The starting design is an antibody Fv modelled against a DUF2849 domain-containing protein from Tepidamorphaceae. All structures here are predicted, and each effect on binding is a computed judgement of the modelled interface, with nothing measured. Residues are numbered sequentially along each chain.

Target: MAKKLVAEQMVLTANRLADGRVIYLGADGWTIDLDEARIVRGAEEAEGAEEAGRKAVADRILVEPYLIEVVTVGGGVEPARLREKIRCAGPTTGHSRSAA

Starting design: VH: QVQLVQSGAEVKKPGASVKVSCKASGYTGDVDYISWVRQAPGQGIEWMGWIDLYDGSTNYAQKVQGRVTMTTDRSTSTAYMDLRSLRSDDTAVYYCARYGLVATSDYGPSYQIVVWGQGTTVTVSS VL: DVVMTQSPLSLPVTLGQPASISCRSSQSAKNPSGIDRLNWFQQRPGQSPRRLIYKASNRDSGVPDRFSGSGSGTDFTLKISRVEAEDVGFYYCMQRGPYSYTFGGGTKVEIK

Predicted starting complex, target first:
Amino acid sequence: MAKKLVAEQMVLTANRLADGRVIYLGADGWTIDLDEARIVRGAEEAEGAEEAGRKAVADRILVEPYLIEVVTVGGGVEPARLREKIRCAGPTTGHSRSAA
Amino acid sequence: QVQLVQSGAEVKKPGASVKVSCKASGYTGDVDYISWVRQAPGQGIEWMGWIDLYDGSTNYAQKVQGRVTMTTDRSTSTAYMDLRSLRSDDTAVYYCARYGLVATSDYGPSYQIVVWGQGTTVTVSS
Amino acid sequence: DVVMTQSPLSLPVTLGQPASISCRSSQSAKNPSGIDRLNWFQQRPGQSPRRLIYKASNRDSGVPDRFSGSGSGTDFTLKISRVEAEDVGFYYCMQRGPYSYTFGGGTKVEIK
């Protein structure tokens, strides 16, 4: 039985099947913009988001849906973990990361 | 439609406080922010801070840190900005602006909403 | 602290001619997804600001197509393809950062 740590704020992320792009569950569908992701709080919302992910896999829209911890700051969304920061800026978009 | 209605004009003396209200109608999304800015006569826009309507957390601009308090009342969908120890250079039009992540919106879920209040003129004079 | 520099500060323009406003940021406007958190606002005389452009290049609802935004990262441009009398006023870029919102100093557009 897997233990699941439910972070205070999460979003559901996945890779779009058509092009491998990192995407996030938004209010009315899937978005490439993390700032548009639906913020999931608590176990009930987490299960709802995961169910939406499973349905999208079955519909062959995306692969590997999972929840990531985020923080919200000033109307924006940031991944809480370094791996997810690197993933969301990854080369599948063809963009270069700007220097900090 | 999202609308922000601010309280009326205020005239204050130096050393007093002012509390400006900003009543929101429309969205009640999971994450939403009210940003406060001001514009002194003939000057550009200066950001003062934001407040998260969900948990009440705030971040204030350095220039007003220590003199400003931003609060919310979720039951009335109203945000407040309280500026204390007023000085003549606090004379400005104060605006609230709702800057939020899309949860439910007539504008669609794919873009951020920015709506401004009508402004509140605060005049600080002896 | 993010610094936003607009140029020009004053832009007199002939009706029907194009106008171009530059905004440079001391720090990248990109969010973690590589999307620019860069907005353009219009403030007509005596009015509150309104958003024209978000995400550097997206027109807000109801904004005429003569307005366009371009640029990425630290350098951004607002263009008005054919200036009309109603376009008189101030224009501001704004970058939304993780701790603060930063406005440019503004550009006054006026008819010469």
């Amino acid at each position: 039985m897997a233990k699941k740590l439910v972070a205070e704020q999460m979003v559901l992320t996945a890779n779009r099947l058509a092009d491998g792009r990192v995407i996030y569950l938004g209010a009315d569908g899937w978005t490439i913009d993390l700032d548009e992701a639906r913020i999931v709080r608590g176990a009930e919302e987490a299960e709802g988001a995961e169910e939406a992910g499973r349905k999208a896999v079955a519909d062959r829209i995306l692969v590997e849906p999972y929840l990531i911890e985020v923080v919200t700051v000033g109307g924006g969304v940031e991944p809480a973990r370094l791996r997810e920061k690197i993933r969301c800026a990854g080369p599948t978009t063809g963009h270069s990361r700007s220097a900090a | 439609q999202v609308q922000l209605v601010q309280s009326g004009a205020e005239v204050k003396k130096p050393g007093a406080s002012v509390k400006v209200s900003c009543k929101a109608s429309g969205y009640t999304g999971d994450v939403d922010y009210i940003s406060w800015v001001r514009q002194a006569p003939g000057q550009g826009i200066e950001w003062m801070g934001w407040i998260d309507l969900y948990d009440g957390s705030t971040n204030y601009a350095q220039k007003v840190q220590g003199r400003v308090t931003m609060t919310t009342d979720r039951s009335t969908s109203t945000a407040y900005m309280d500026l204390r120890s007023l000085r003549s250079d606090d004379t400005a039009v104060y605006y609230c602006a709702r800057y939020g992540l899309v949860a439910t919106s007539d504008y669609g879920p794919s873009y951020q909403i920015v709506v401004w209040g009508q402004g509140t003129t605060v005049t600080v004079s002896s | 602290d993010v610094v936003m520099t607009q140029s020009p500060l004053s832009l007199p323009v002939t009706l029907g001619q194009p106008a171009s406003i530059s905004c440079r940021s001391s720090q990248s406007a990109k969010n973690p997804s590589g999307i620019d958190r860069l907005n353009w606002f219009q403030q007509r005389p005596g009015q509150s600001p309104r958003r024209l452009i978000y995400k550097a290049s997206n027109r807000d609802s109801g904004v005429p197509d003569r307005f366009s935004g371009s640029g990425s990262g630290t350098d951004f441009t607002l263009k008005i393809s054919r200036v009309e009398a109603e376009d008189v006023g101030f224009y501001y870029c704004m970058q939304r950062g993780p701790y603060s919102y930063t406005f440019g100093g503004g550009t006054k557009v006026e008819i010469k």

The light chain faces an acidic patch on the target. Light Arg37 forms salt bridges with target Asp35 and Glu78, light Lys55 with Asp33 and Glu36, and light Arg96 with Asp35, while light Pro32 rests against target Glu78 and Pro79. Heavy Tyr33, heavy Trp50 and light Tyr101 gather around the target's glycine-rich stretch from Thr72 to Gly75. The starting design is the first incumbent, the best design so far, on which each new design is built and against which it is compared.

Light I35V + R37S is predicted to diminish binding sharply, and the complex cannot be placed reliably. Light Ile35 lay against target Asp33, and light Arg37 joined its salt bridges to a hydrogen bond with the target Val77 backbone. Serine has neither the charge nor the reach for this, although the shorter valine may also contribute.

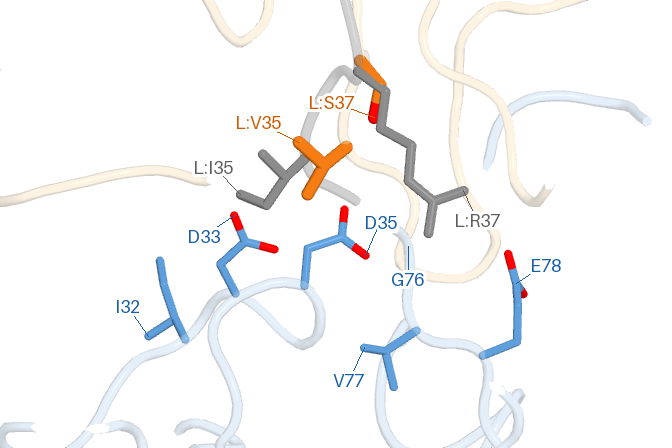
Light R37S and I35V, laid onto the earlier pose near target Asp33, Asp35 and Glu78, with old side chains gray, new ones orange and target residues blue. Each close-up shows one of several predicted models, with close polar atoms joined by dashes; the text counts only contacts that most of the models share.

Heavy Y99S + light P32G scores far below the incumbent, with no dependable binding mode. Heavy Tyr99 only grazed target Gly74 and Gly75, whereas light Pro32 sat against target Glu78 and Pro79. Glycine removes that surface and may loosen the loop, and losing the tyrosine could disturb the heavy loop as well.

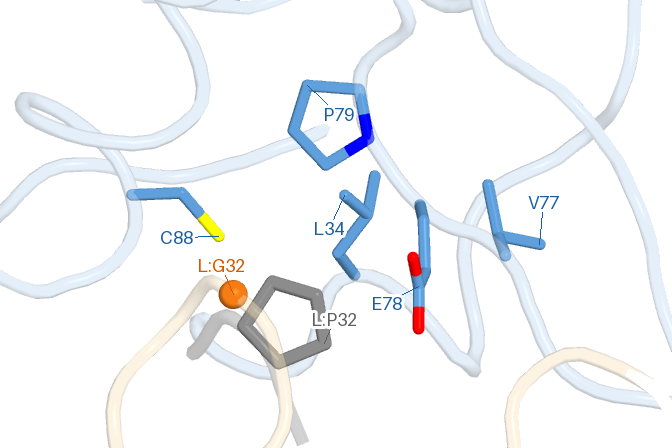
Light P32G beside target Leu34, Glu78, Pro79 and Cys88.

Heavy Y33F + light R96M brings a predicted gain and becomes the incumbent. Heavy Phe33 gives up the tyrosine's hydrogen bonds to target Thr72 but still covers Thr72 through Gly75. Light Met96 loses the salt bridge to target Asp35 and the bond to the Gly75 backbone, and just brushes Gly74. Polar groups are costly to bury, so nonpolar side chains may suit this spot better, though the credit cannot be divided.

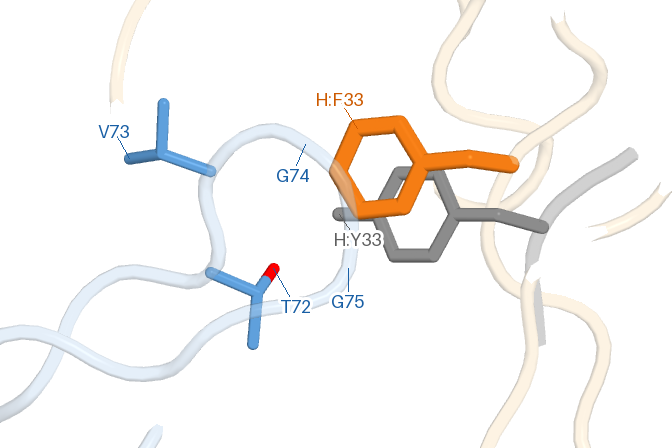
Heavy Y33F beside target Thr72, Val73, Gly74 and Gly75.

Heavy Y54K + light P32Y scores below the incumbent. Heavy Tyr54 lay along target Arg41, which the like-charged lysine scarcely reaches. Light Tyr32 keeps the proline's contacts with target Glu78, Pro79 and Cys88 but trades Leu34 for Lys85. Light Arg37 also loses target Glu78 and the Val77 backbone, suggesting that the larger ring displaces the loop.

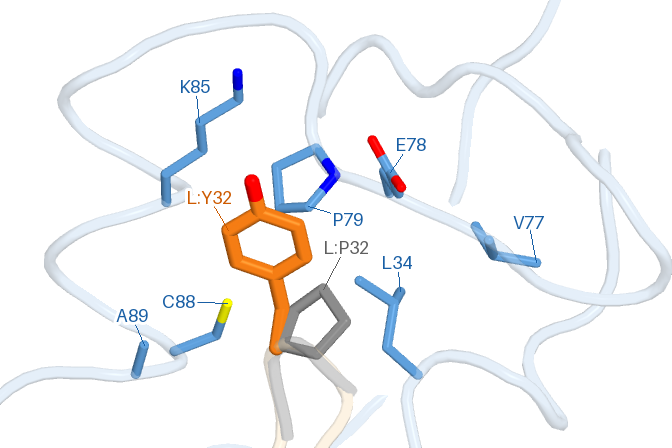
Light P32Y among target Leu34, Glu78, Pro79, Lys85 and Cys88.

For heavy F33Y + light P32I, the prediction is a loss. The restored heavy Tyr33 bonds to the target Gly74 backbone but leaves Thr72 and Val73, and heavy Leu101 gains contact with target Glu36. Light Ile32 touches only target Lys85 and Cys88. Light Arg37 again lets go of target Glu78 and Val77, so the proline probably helps to position it.

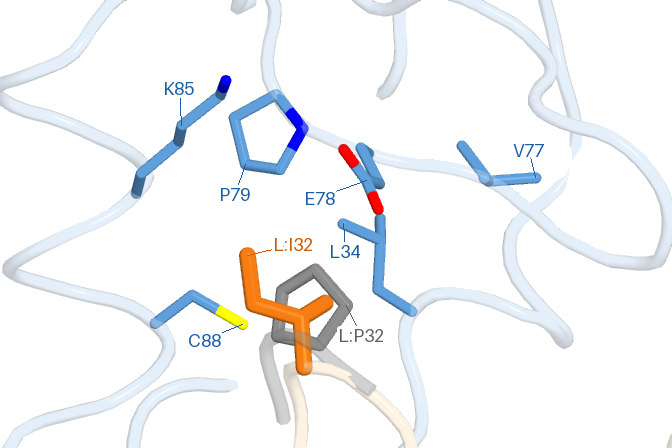
Light P32I near target Leu34, Glu78, Pro79, Lys85 and Cys88.

Heavy D52Q + light R37N gives a large predicted loss and no settled pose. Heavy Asp52 had only marginal contact with target Thr72. The likelier cause is light Asn37, which can form hydrogen bonds but is neutral and seems too short to span target Asp35 and Glu78.

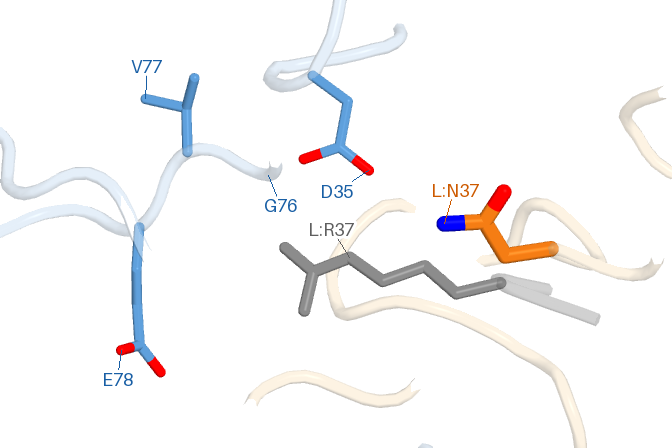
Light R37N beside target Asp35, Val77 and Glu78.

Heavy L101K + Q112Y is predicted to boost binding and takes over as the incumbent. Heavy Leu101 and Gln112 hardly met target Asp35 and Gly75, respectively. Now heavy Lys101 hydrogen-bonds to the target Ala37 backbone, while heavy Tyr112 lies against target Asp35 and bonds to its backbone. Both appear to turn loose contacts into specific ones, and the lysine's charge may also suit the acidic surroundings.

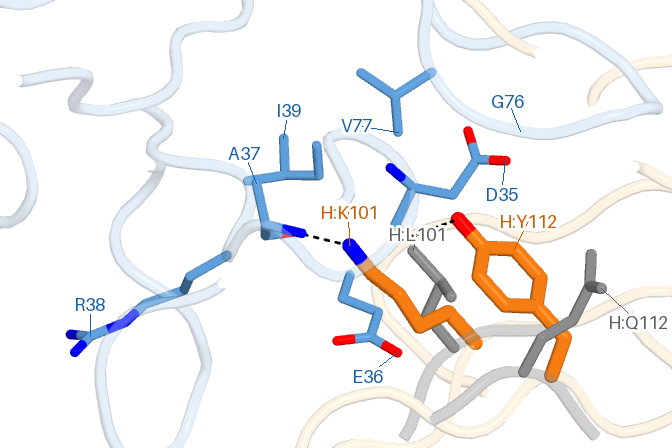
Heavy L101K and Q112Y near target Asp35, Glu36 and Ala37.

With heavy P109N + light Y101H, predicted binding falls. Heavy Asn109 loses the proline's faint contact with target Asp28, while light His101 touches target Gly74 and bonds to its backbone just as tyrosine did. Elsewhere, light Pro98 and Tyr99 reach target Val73, but heavy Val31 leaves target Thr72 and light Arg37 loses its bond to the target Gly75 backbone. The mutated residues' own contacts explain little of the result.

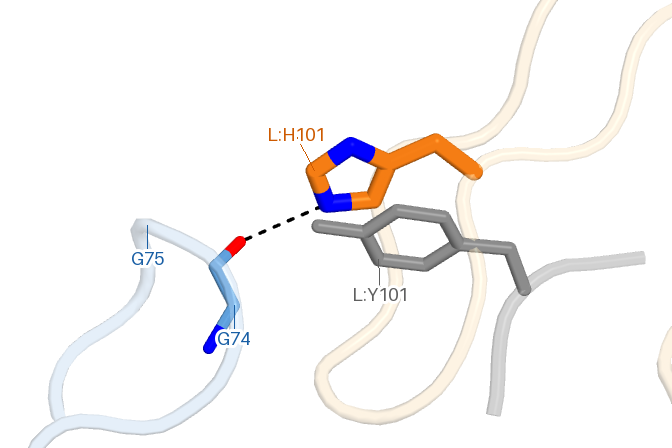
Light Y101H beside target Gly74 and Gly75.

Heavy D106P + light Y101H scores below the incumbent. Heavy position 106 has no lasting target contact as either residue, and light His101 again holds target Gly74. However, heavy Asp30 parts from target Ile39 and heavy Phe33 shifts from target Thr72 to Gly75. The histidine is common to both losses and may subtly alter the fit, but each time it accompanies a proline change that could reshape the heavy loop.

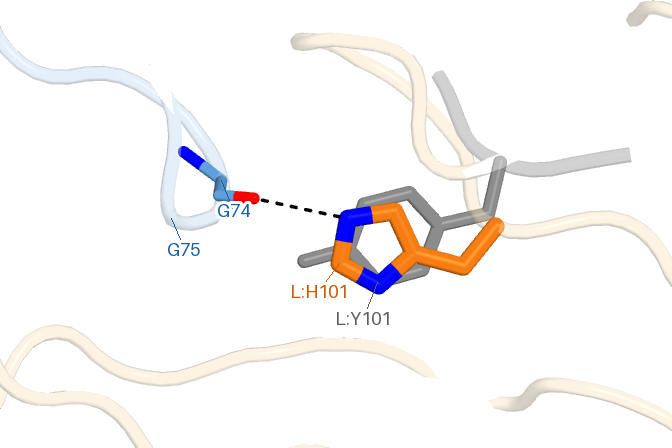
Light Y101H with target Gly74 and Gly75.

Heavy Y112K + light R37T is predicted to diminish binding greatly, leaving the pose uncertain. The mutations remove both the heavy Tyr112 ring and the light Arg37 salt bridge from target Asp35. Threonine is unlikely to reach target Glu78, and a positive charge at heavy 112 apparently does not compensate.

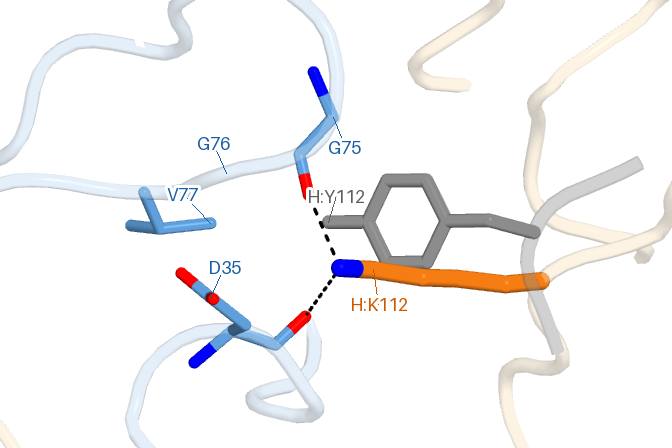
Heavy Y112K near target Asp35, Gly75 and Val77.

A large predicted loss follows heavy W50R + light R37L, for which no trustworthy complex emerges. Heavy Trp50 offered a broad, flat face to target Val73 and Gly74, and arginine puts a charge in its place. Conversely, light Leu37 presents a nonpolar group to the target carboxylates and backbone that arginine engaged. Either mismatch could be responsible.

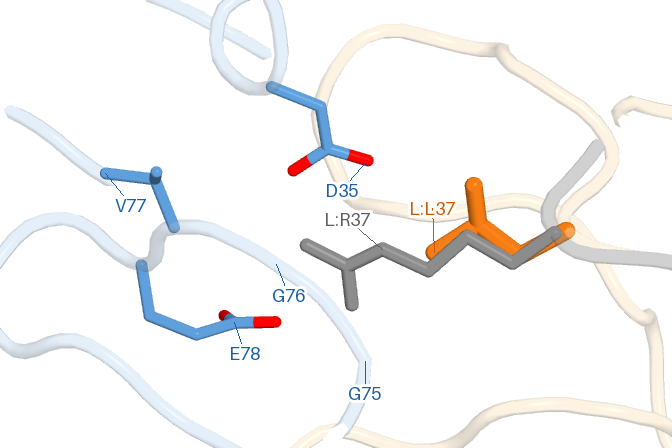
Light R37L, laid onto the earlier pose beside target Asp35, Gly75, Val77 and Glu78.

Heavy Y112A + light R37K scores far below the incumbent. Heavy Ala112 makes no sustained contact, and heavy Ser110 loses its bond to the target Glu36 backbone. Light Lys37 pairs with target Asp33 and Asp35 but abandons Glu78 and the Gly75 and Val77 backbone. Charge alone thus seems a poor substitute for arginine's branched hydrogen-bonding group, though the missing tyrosine may account for part of the loss.

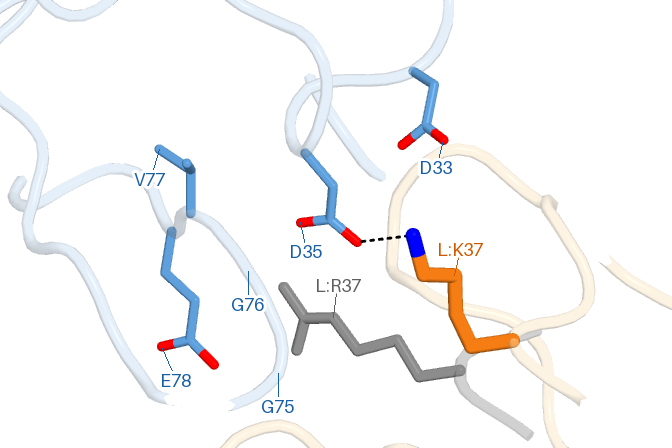
Light R37K among target Asp33, Asp35, Gly75, Val77 and Glu78.

Under heavy Y54N + light S33Y, predicted binding drops steeply and the placement becomes unreliable. Asparagine removes the heavy-chain ring that lay on target Arg41. Light Ser33 sat against target Asp33 and bonded to the Ile32 and Leu34 backbone, a close approach that tyrosine is probably too bulky to repeat.

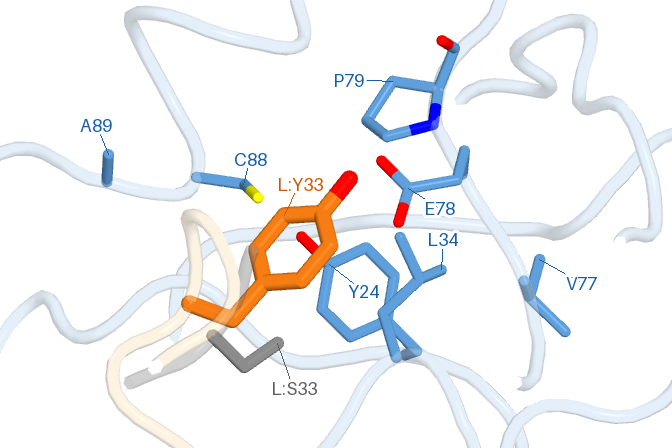
Light S33Y, laid onto the earlier pose near target Tyr24, Leu34, Pro79 and Cys88.

Heavy F33Y + Y112Q, which restores the starting residues at these positions, yields a predicted loss. Heavy Tyr33 adds bonds to the target Thr72 and Val73 backbone, and heavy Gln112 bonds to the target Gly75 backbone instead of Asp35. Meanwhile, light Arg37 loses target Gly75 and heavy Ser110 loses target Glu36. The new hydrogen bonds apparently do not repay what is given up.

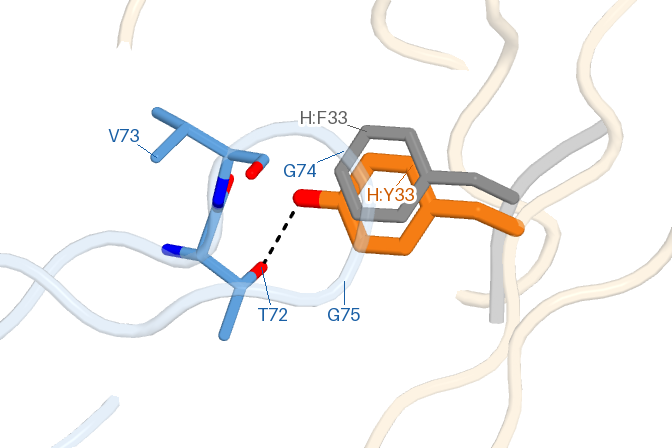
Heavy F33Y beside target Thr72, Val73, Gly74 and Gly75.

Heavy F33V + light S33R is predicted to diminish binding markedly. Heavy Val33 retains only target Gly74 from the stretch that phenylalanine covered. Light Arg33 finds backbone bonds to target Val22, Ile32 and Cys88 but comes close to the like-charged Arg21. Light Asn31 and Pro32 also lose close contact with target Asp35 and Leu34, respectively, as though the long side chain pushes the loop away.

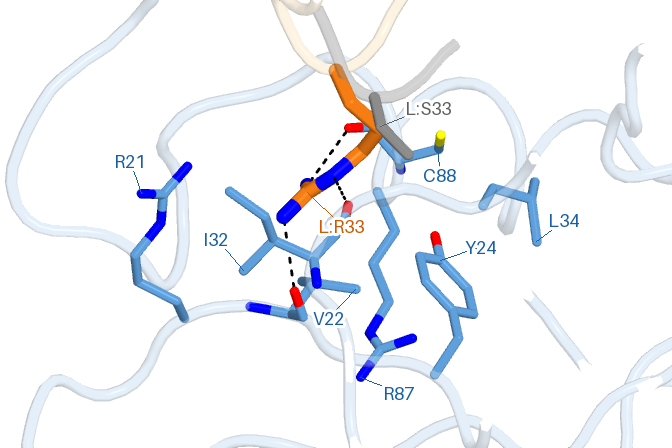
Light S33R among target Arg21, Val22, Tyr24, Ile32 and Cys88.

The best design overall carries heavy Y33F + L101K + Q112Y and light R96M. It scores far above the starting design, and its interface is predicted with moderate confidence.

Final design: VH: QVQLVQSGAEVKKPGASVKVSCKASGYTGDVDFISWVRQAPGQGIEWMGWIDLYDGSTNYAQKVQGRVTMTTDRSTSTAYMDLRSLRSDDTAVYYCARYGKVATSDYGPSYYIVVWGQGTTVTVSS VL: DVVMTQSPLSLPVTLGQPASISCRSSQSAKNPSGIDRLNWFQQRPGQSPRRLIYKASNRDSGVPDRFSGSGSGTDFTLKISRVEAEDVGFYYCMQMGPYSYTFGGGTKVEIK

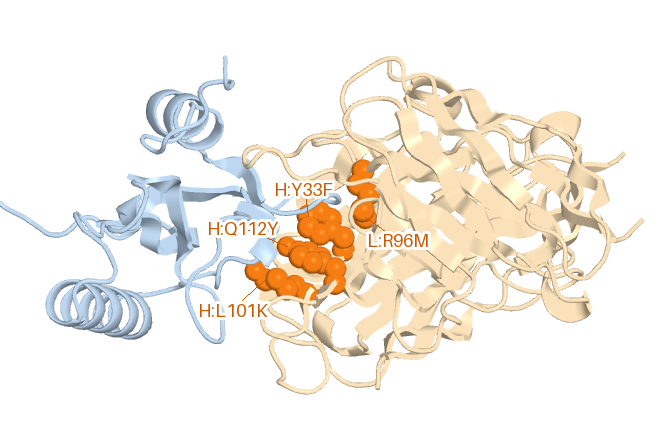
The final complex, with the target pale blue, the binder pale orange and side chains that differ from the start as orange spheres.

Mutations were always paired, so preferences at single positions are inferences. At the target's acidic patch, the predictions favor arginine at light 37, spanning Asp35 and Glu78, since every design that replaces it scores far lower, even with lysine. They also favor rigid proline at light 32 and small, polar serine at light 33. Light Asn31 and Lys55 add polar contacts here, although neither was varied. Along the target backbone at Asp35 to Ala37, the favored pair is tyrosine at heavy 112 and a long hydrogen-bond donor, lysine, at heavy 101.

Over target Thr72 to Gly75, the predictions favor aromatic and nonpolar surfaces from heavy Phe33, heavy Trp50, light Tyr101 and light Met96, with heavy Tyr54 covering target Arg41 nearby. They argue against shrinking these rings, adding bulk at light 32 or 33, and placing positive charge beside target Arg21 or Arg41. An extra hydrogen bond or salt bridge does not by itself guarantee a predicted gain.